Biochemist: Which surface of the target, a 3-hydroxyacyl-[acyl-carrier-protein] dehydratase from Chitinophaga, does the binder cover? These enzymes serve fatty acid synthesis, and the sequence may be one domain.
Target: MLENSFYTITQEERGDNSIAVTVRLDAGHSIFAGHFPGQPVVPGVCMMQIVKELLDKGTAQNTLLRHGSNIKFLNFIDPVKQPEVNITVQYVAQPDASWKVSANIRFGEIIFFKFQGNFISQTT
Starting binder: SKERRKQLDFLFKILFGQPGGLQIIKEKYGEEFDKFLEIYKEILKDLLDKEDYEEFIKYLKEEWKKNN

Structural biologist: A largely hydrophobic one. The target offers a helix with V45, M48 and Q49, a strand with L65, G68 and I71, and loops with F36, P37 and P43. The binder is a 68-residue helical minibinder. Every structure and every binding effect we discuss is computed, not measured.

Biochemist: Trial 1 combines I14M, F36L, L44N and D49F. On the binder, I14 sits against the target's G44, V45 and M48, F36 against G34, H35 and P43, and L44 against V45, while D49 is only near L64. What happens?

Structural biologist: The variant is inferior by the score, so the start stays the incumbent. M14 swaps G44 for I71, L36 loses its target contacts, N44 keeps V45, and F49 gains L64 and I120. The lost aromatic contact at 36 may outweigh the gain at 49, but the four mutations can't be separated.

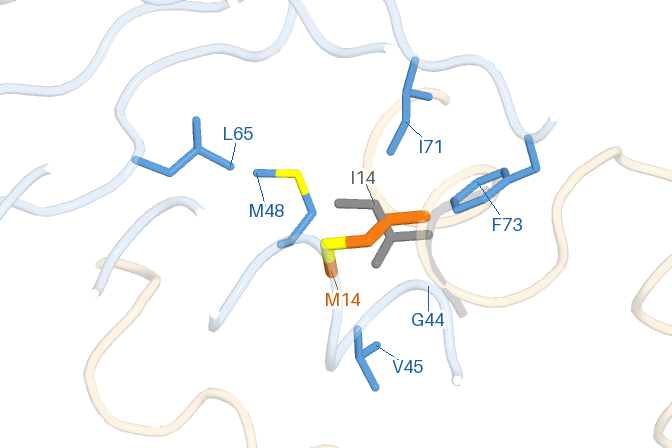
Close-up of I14M, old side chain gray and new one orange, with the target's G44, V45, M48 and I71 in blue. Only one of the repeated predictions is pictured each time, with dashes for its possible hydrogen bonds; only those that persist from model to model count as bonds in the text.

Biochemist: Trial 2 is F10Y, I14M and L47F. F10 touches the target's G68, I71 and F115. L47 covers M48, K52 and L65, and its backbone hydrogen-bonds to that of L65.

Structural biologist: It is expected to reduce affinity strongly, and the incumbent stands. Y10 loses F115. F47 keeps the backbone bond and even adds V45 and Q49, but binder residues I25 and Y29 lose the target's F36. Perhaps the larger ring at 47 fits only by shifting the binder.

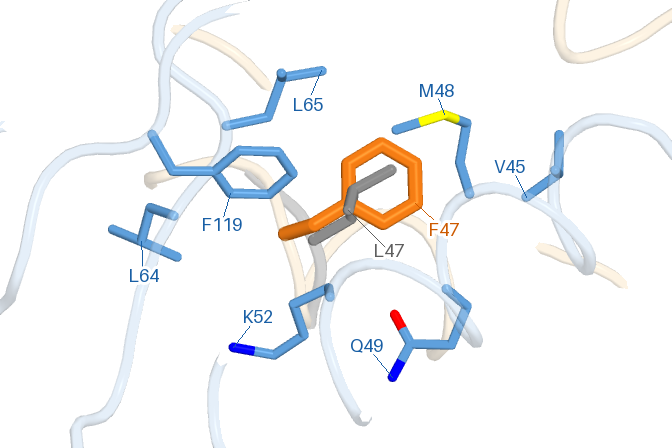
Close-up of L47F, with the target's V45, M48, Q49, K52 and L65.

Biochemist: Trial 3 is I25Y with L48D. I25 rests on the target's F36, and L48 on its L65.

Structural biologist: The pair is predicted to be highly deleterious, so nothing changes. The model doesn't place this variant reliably, so its new contacts can't be read. A negative charge facing L65 is a plausible cost, though I25Y may share the blame.

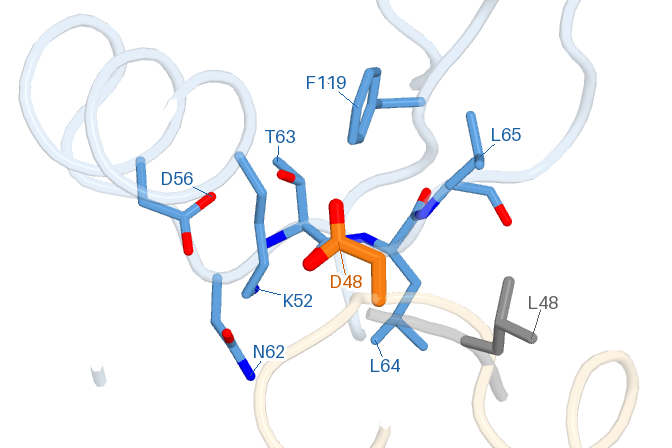
Close-up of L48D, laid onto the earlier design's pose, with the target's K52, D56, L64 and L65.

Biochemist: Trial 4 is F36Y and L47M, at two positions we know: F36 by G34, H35 and P43, and L47 by M48, K52 and L65.

Structural biologist: This one is superior by the score and becomes the incumbent, carrying both mutations forward. M47 keeps M48, L65 and the backbone bond, while Y36 only grazes H35 and F36. Elsewhere, the binder's Q18 now hydrogen-bonds to the backbone of V42 and G44, which may help. The pair can't be split.

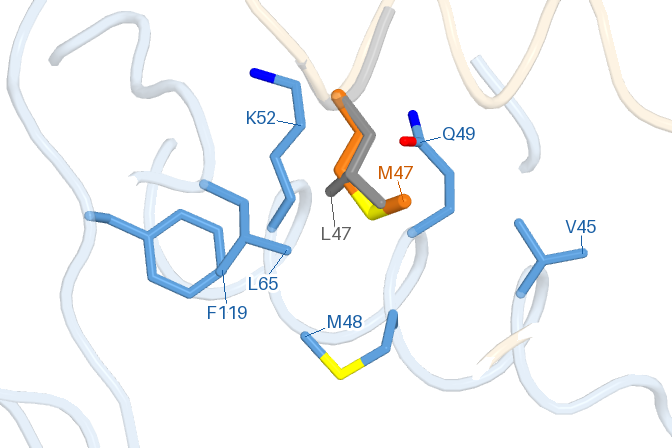
Close-up of L47M, with the target's V45, M48, Q49, K52 and L65.

Biochemist: Trial 5 is F10I, Y40S and D52Y. F10 lies on G68, I71 and F115 of the target, Y40 on H35, P43 and V45, and D52 just reaches L65.

Structural biologist: The predicted effect is neutral, and the incumbent remains. I10 keeps only I71, S40 keeps little, and Y52 adds next to nothing. Binder residues K13 and I14 pick up F73, G44 and I71, which might compensate, but the contacts don't settle it.

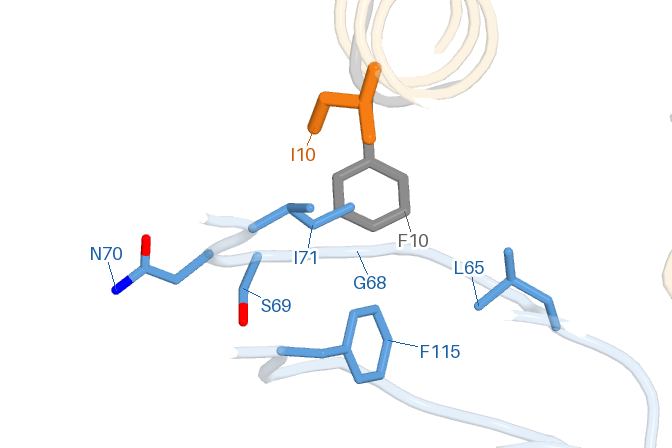
Close-up of F10I, with the target's G68, I71 and F115.

Biochemist: Trial 6 is I43E and M47N. I43 meets the target's L2 and Q49; M47 meets M48 and L65.

Structural biologist: The predicted effect is strongly negative, and the incumbent holds. E43 stays by L2 and Q49. N47 keeps its backbone bond to L65 and gains a hydrogen bond to Q49, but gives up M48. Both mutations put polar groups where hydrophobic ones sat, a likely cost.

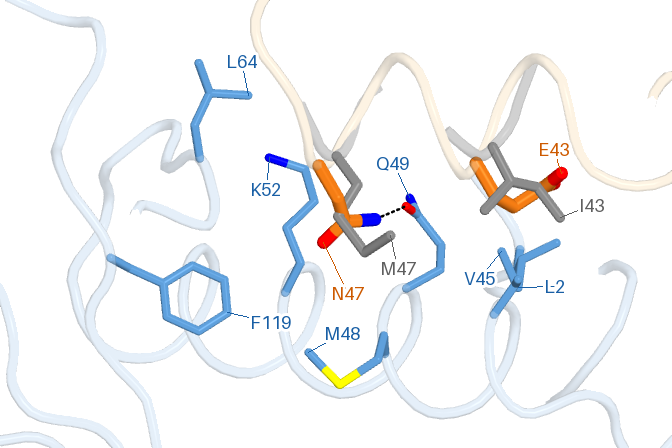
Close-up of M47N and I43E, with the target's L2, V45, M48, Q49 and K52.

Biochemist: Trial 7 is K13Q, I14Y and M47N. K13 lies along the target's I71, I14 touches V45 and M48, and M47 is as before.

Structural biologist: It is far inferior by the score, and the incumbent is unchanged. The predicted placement is too uncertain to read contacts from. M47N is again in a losing set, and tyrosine is much bulkier than isoleucine, but neither can be singled out.

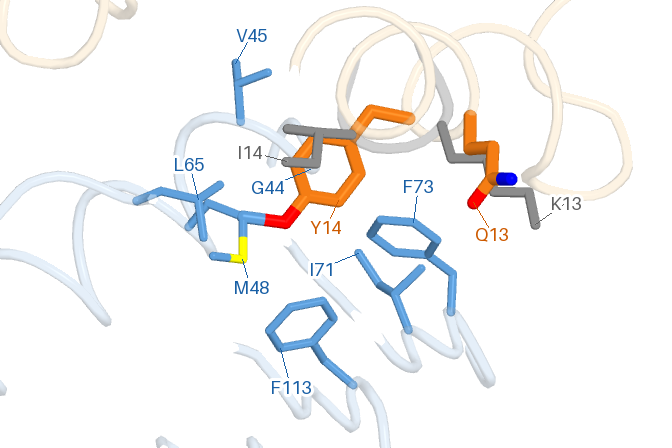
Close-up of I14Y and K13Q, with the target's G44, V45, M48, I71 and F73.

Biochemist: Trial 8 is F10K, G17R, I43K and D46W. F10 and I43 make the contacts already described, G17 comes near the target's F73, and D46 hydrogen-bonds to Q49 while sitting close to the like-charged E53.

Structural biologist: Affinity is expected to fall steeply, so the incumbent stays. Again the pose is unreliable. Two hydrophobic residues become positively charged lysines, which probably suits this greasy surface badly, though G17R and D46W came along too.

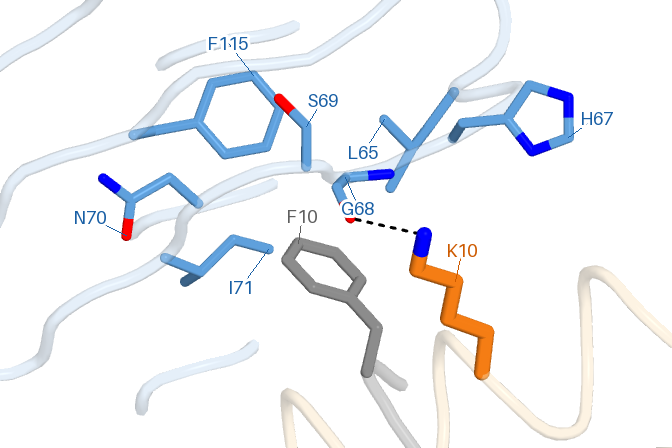
Close-up of F10K, with the target's L65, G68, N70, I71 and F115.

Biochemist: Trial 9 is Q7L, I14V, I25V and K28I. Q7 hydrogen-bonds to the backbone of the target's R66 and G68 and lies on H67. I14 meets V45 and M48, I25 meets F36, and K28 meets P37, with a hydrogen bond to its backbone.

Structural biologist: The set is predicted to be highly beneficial, and all four mutations enter the new incumbent. L7 turns to L65, V14 touches G44, V45 and M48, V25 keeps F36, and I28 covers F36 and P37. More hydrophobic contact may outweigh the lost hydrogen bonds, but no single mutation earns the credit.

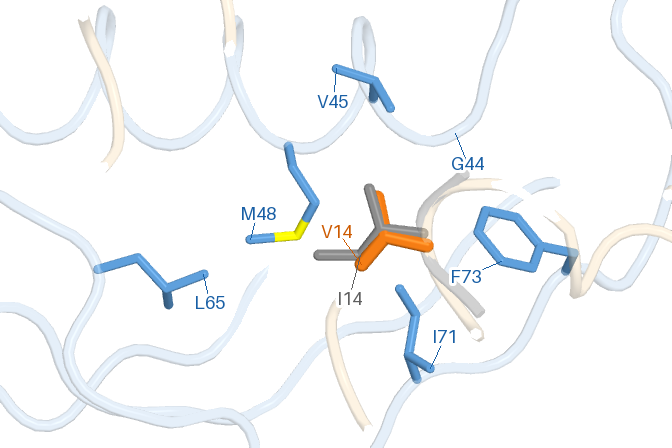
Close-up of I14V, with the target's G44, V45, M48 and I71.

Biochemist: Trial 10 is L7R and L44Y. L7 now rests on the target's L65, and L44 just reaches V45.

Structural biologist: Strongly deleterious, by prediction; the incumbent stays. R7 leaves L65 and hovers near R66 and H67, while Y44 gains firmer contact with V45. A positive charge replacing leucine, close to the target's own arginine, is a reasonable suspect.

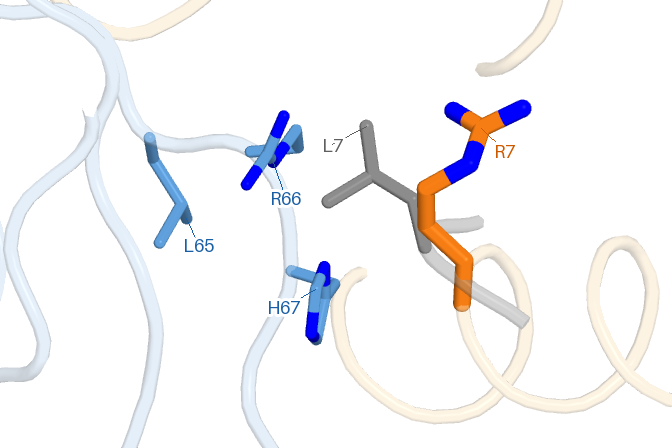
Close-up of L7R, with the target's L65, R66 and H67.

Biochemist: Trial 11 brings L7R back with K13Y, Q18A and L44I. K13 touches the target's I71, and Q18 hydrogen-bonds to the backbone of V42 and lies against F73 and F76.

Structural biologist: It is far inferior by the score, so the incumbent is kept. R7 again loses L65. Y13 adds F73, A18 loses its hydrogen bond and most of its contact, and I44 changes little. Alanine is too short and nonpolar to replace glutamine's bond, but L7R may matter as much.

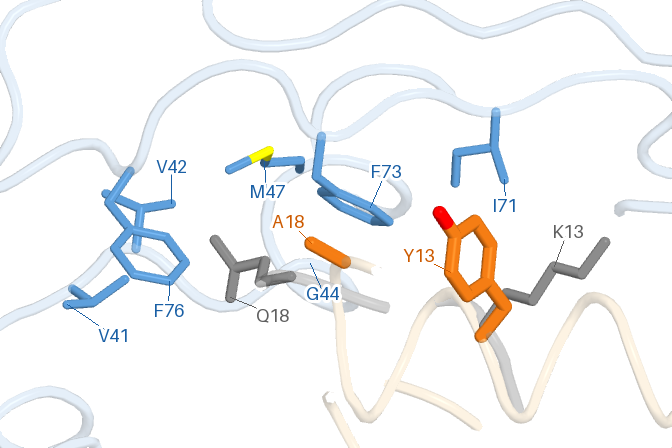
Close-up of Q18A and K13Y, with the target's V42, G44, I71, F73 and F76.

Biochemist: Trial 12 is L11F and D49V. L11 has slight contact with the target's L65, and D49 with L64.

Structural biologist: The predicted effect is strongly negative, and the incumbent survives. Yet F11 gains L65 and V49 gains L64, so the local contacts don't explain it. Elsewhere, Q18 loses its bond to V42 and P19 loses F76; the bulkier F11 may be displacing the helix.

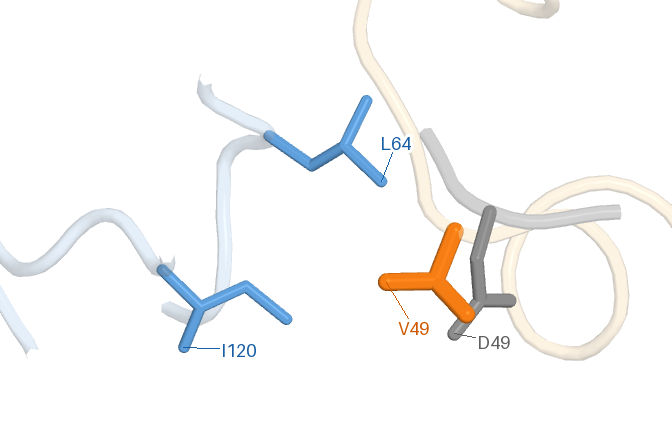
Close-up of D49V, with the target's L64 and I120.

Biochemist: Trial 13 is I28K, Y40F, M47L and D49S. I28 covers the target's F36 and P37, Y40 touches P43 and V45, M47 spans M48, Q49, K52 and L65, and D49 is near L64.

Structural biologist: No real change in affinity is expected, so the incumbent remains. K28 keeps F36 and bonds to the backbone of P37, F40 adds H35, L47 gives up only Q49, and S49 behaves like D49. These are mostly modest swaps, which fits a neutral result.

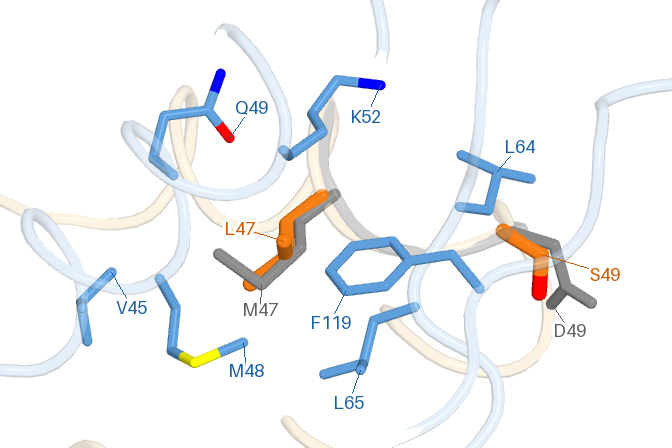
Close-up of M47L and D49S, with the target's M48, Q49, K52, L64 and L65.

Biochemist: Trial 14 is I28V, Y40F, D46F and L48I. The first two positions are as just described; D46 hydrogen-bonds to the target's Q49, near E53, and L48 sits on L65.

Structural biologist: Neutral again, and the incumbent stays. V28 keeps P37 but not F36, and F40 gains H35. F46 trades its bond for light contacts around M1 and Q49, and I48 holds L65 more loosely. Gains and losses may cancel.

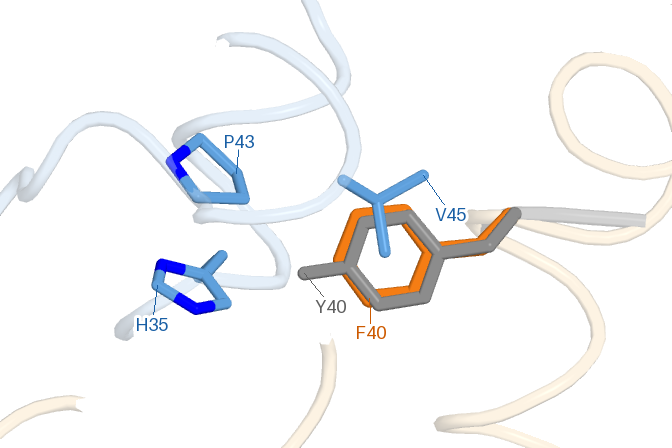
Close-up of Y40F, with the target's H35, P43 and V45.

Biochemist: Trial 15 is V14F, G30K and M47L. V14 touches the target's G44, V45 and M48, G30 has no steady contact, and M47 is as before.

Structural biologist: A large drop in affinity is expected, and the incumbent holds. F14 reaches I71, F73 and F113 but leaves V45; K30 still touches nothing, and L47 keeps most of its contacts. The bulky ring at 14 is the likeliest problem, since M47L also sat in a neutral set.

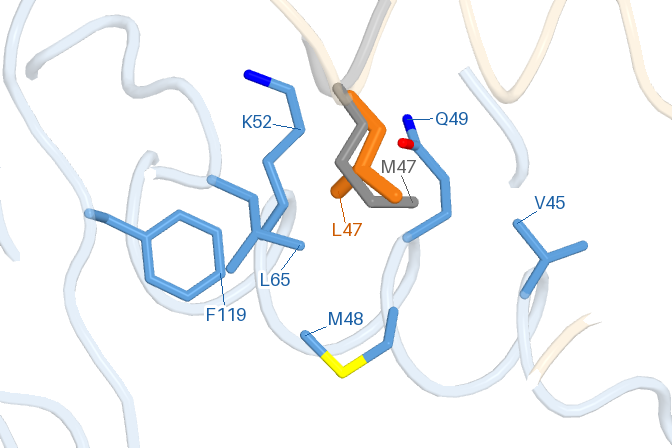
Close-up of M47L, with the target's V45, M48, Q49, K52 and L65.

Biochemist: Trial 16 is I39L and D46N. I39 sits on the target's I31 and G34, and D46 bonds to Q49 beside E53.

Structural biologist: It scores level with the incumbent, which stays. L39 keeps G34 but drops I31. N46 keeps the bond to Q49, touches M1 and sheds the charge facing E53. That relief may offset the loss at 39.

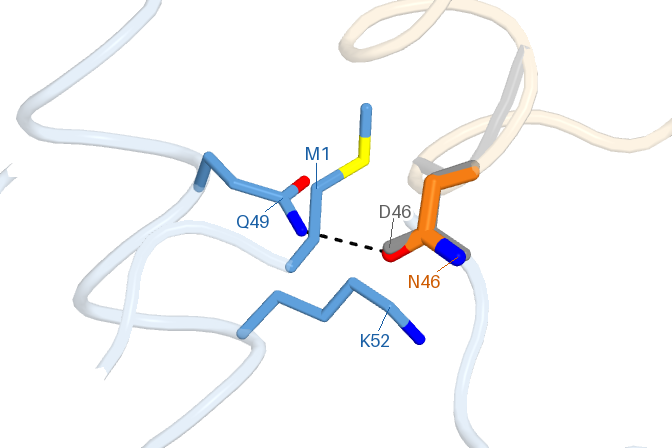
Close-up of D46N, with the target's M1, Q49 and K52.

Biochemist: Trial 17 is D9E, G21A and Y40F. D9 and G21 have no steady target contact, and Y40 touches P43 and V45.

Structural biologist: The trio is superior by the score and becomes the incumbent, with all three mutations kept. E9 still touches nothing, A21 comes near F36, and F40 adds H35. Alanine favors a helix more than glycine does, which may help, but the credit stays shared; Y40F also sat in two neutral sets.

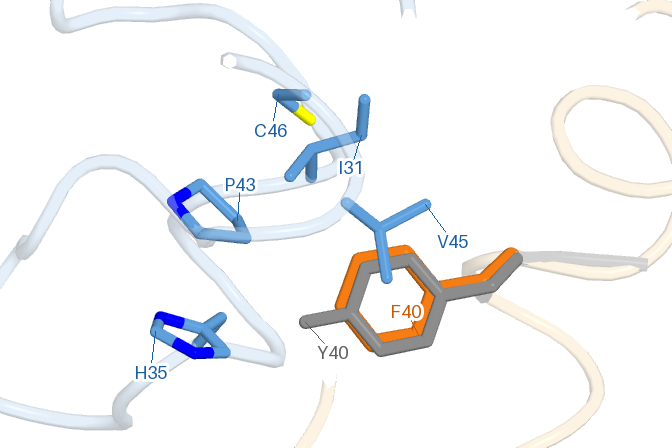
Close-up of Y40F, with the target's I31, H35, P43 and V45.

Biochemist: Trial 18 is G17A, I28Q, F40A and D49R. G17 is near the target's F73, I28 covers F36 and P37, F40 lies on H35, P43 and V45, and D49 is near L64.

Structural biologist: Affinity is predicted to suffer badly, so the incumbent remains. A40 retains only a trace of V45, and Q28 keeps just a hydrogen bond to the backbone of P37. A17 and R49 change little locally. Lost hydrophobic bulk at 28 and 40 is the likely reason, though Y40S sat in a neutral set.

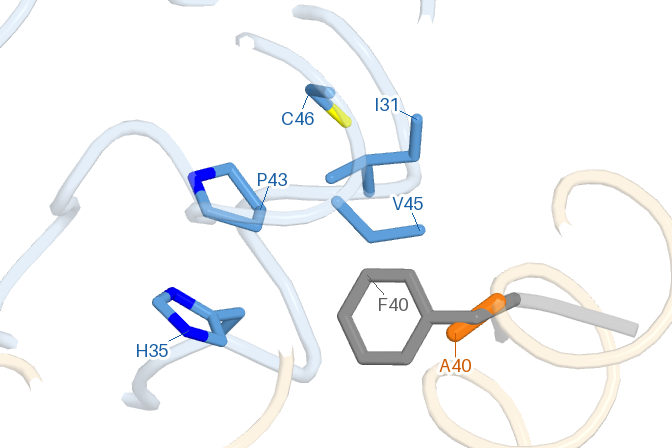
Close-up of F40A, with the target's I31, H35, P43 and V45.

Biochemist: Trial 19 is L7I, F10Y, K13E and L48R. L7 and L48 both rest on the target's L65, F10 on L65, G68, I71 and F115, and K13 on I71.

Structural biologist: It is far inferior by the score, and the incumbent stands. I7 shifts to R66, Y10 keeps its contacts and adds M48, E13 stays on I71, and R48 holds L65 only weakly. Weaker cover of L65 is a plausible cause, with the charge changes at 13 and 48 also suspect.

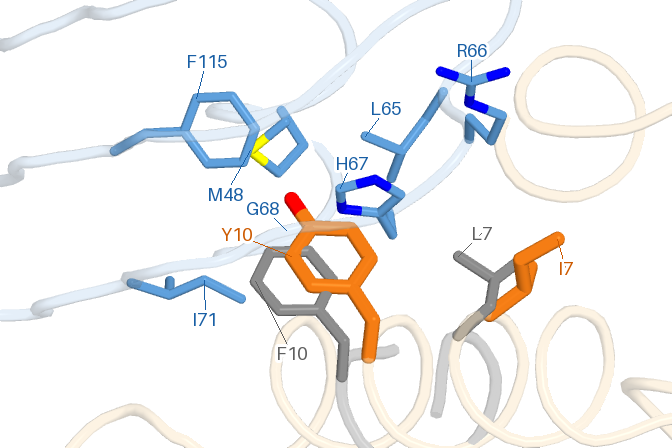
Close-up of F10Y and L7I, with the target's M48, L65, R66, G68, I71 and F115.

Biochemist: So which design is the overall best?

Structural biologist: The one from trial 17, whose predicted affinity is far better than the start's.
Final binder: SKERRKLLEFLFKVLFGQPGALQIVKEIYGEEFDKYLEIFKEILKDMLDKEDYEEFIKYLKEEWKKNN

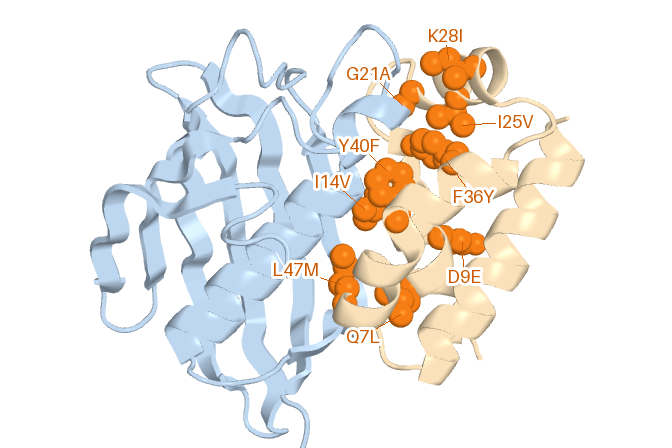
The whole final complex, target pale blue and binder pale orange, with side chains that differ from the start as orange spheres.

Biochemist: What does this target want from a binder?

Structural biologist: The predictions favor hydrophobic side chains matched in size. Around the target's L65, they favor leucine at 7 and 48 and methionine at 47. Leucine at 47 and isoleucine at 48 sat in neutral sets, whereas arginine at 7, asparagine at 47 and a charge at 48 appeared only in losing ones. F10 suits G68, I71 and F115; lysine and tyrosine there only lost, in company, though isoleucine was tolerated.

At 14, by V45 and M48, compact valine is favored, and every set with methionine, tyrosine or phenylalanine lost. I43 should stay uncharged. Near F36 and P37, V25 and I28 fit, though 28 also tolerates valine or lysine. F40 suits H35, P43 and V45, with some doubt about how much bulk it needs.

Polar groups help in places: Q18 bonds to the backbone of V42 and G44, and K13 did better kept than changed. So avoid charges against the hydrophobic patches and oversized rings at 14. Most mutations came in groups, so treat these as leanings, not rules.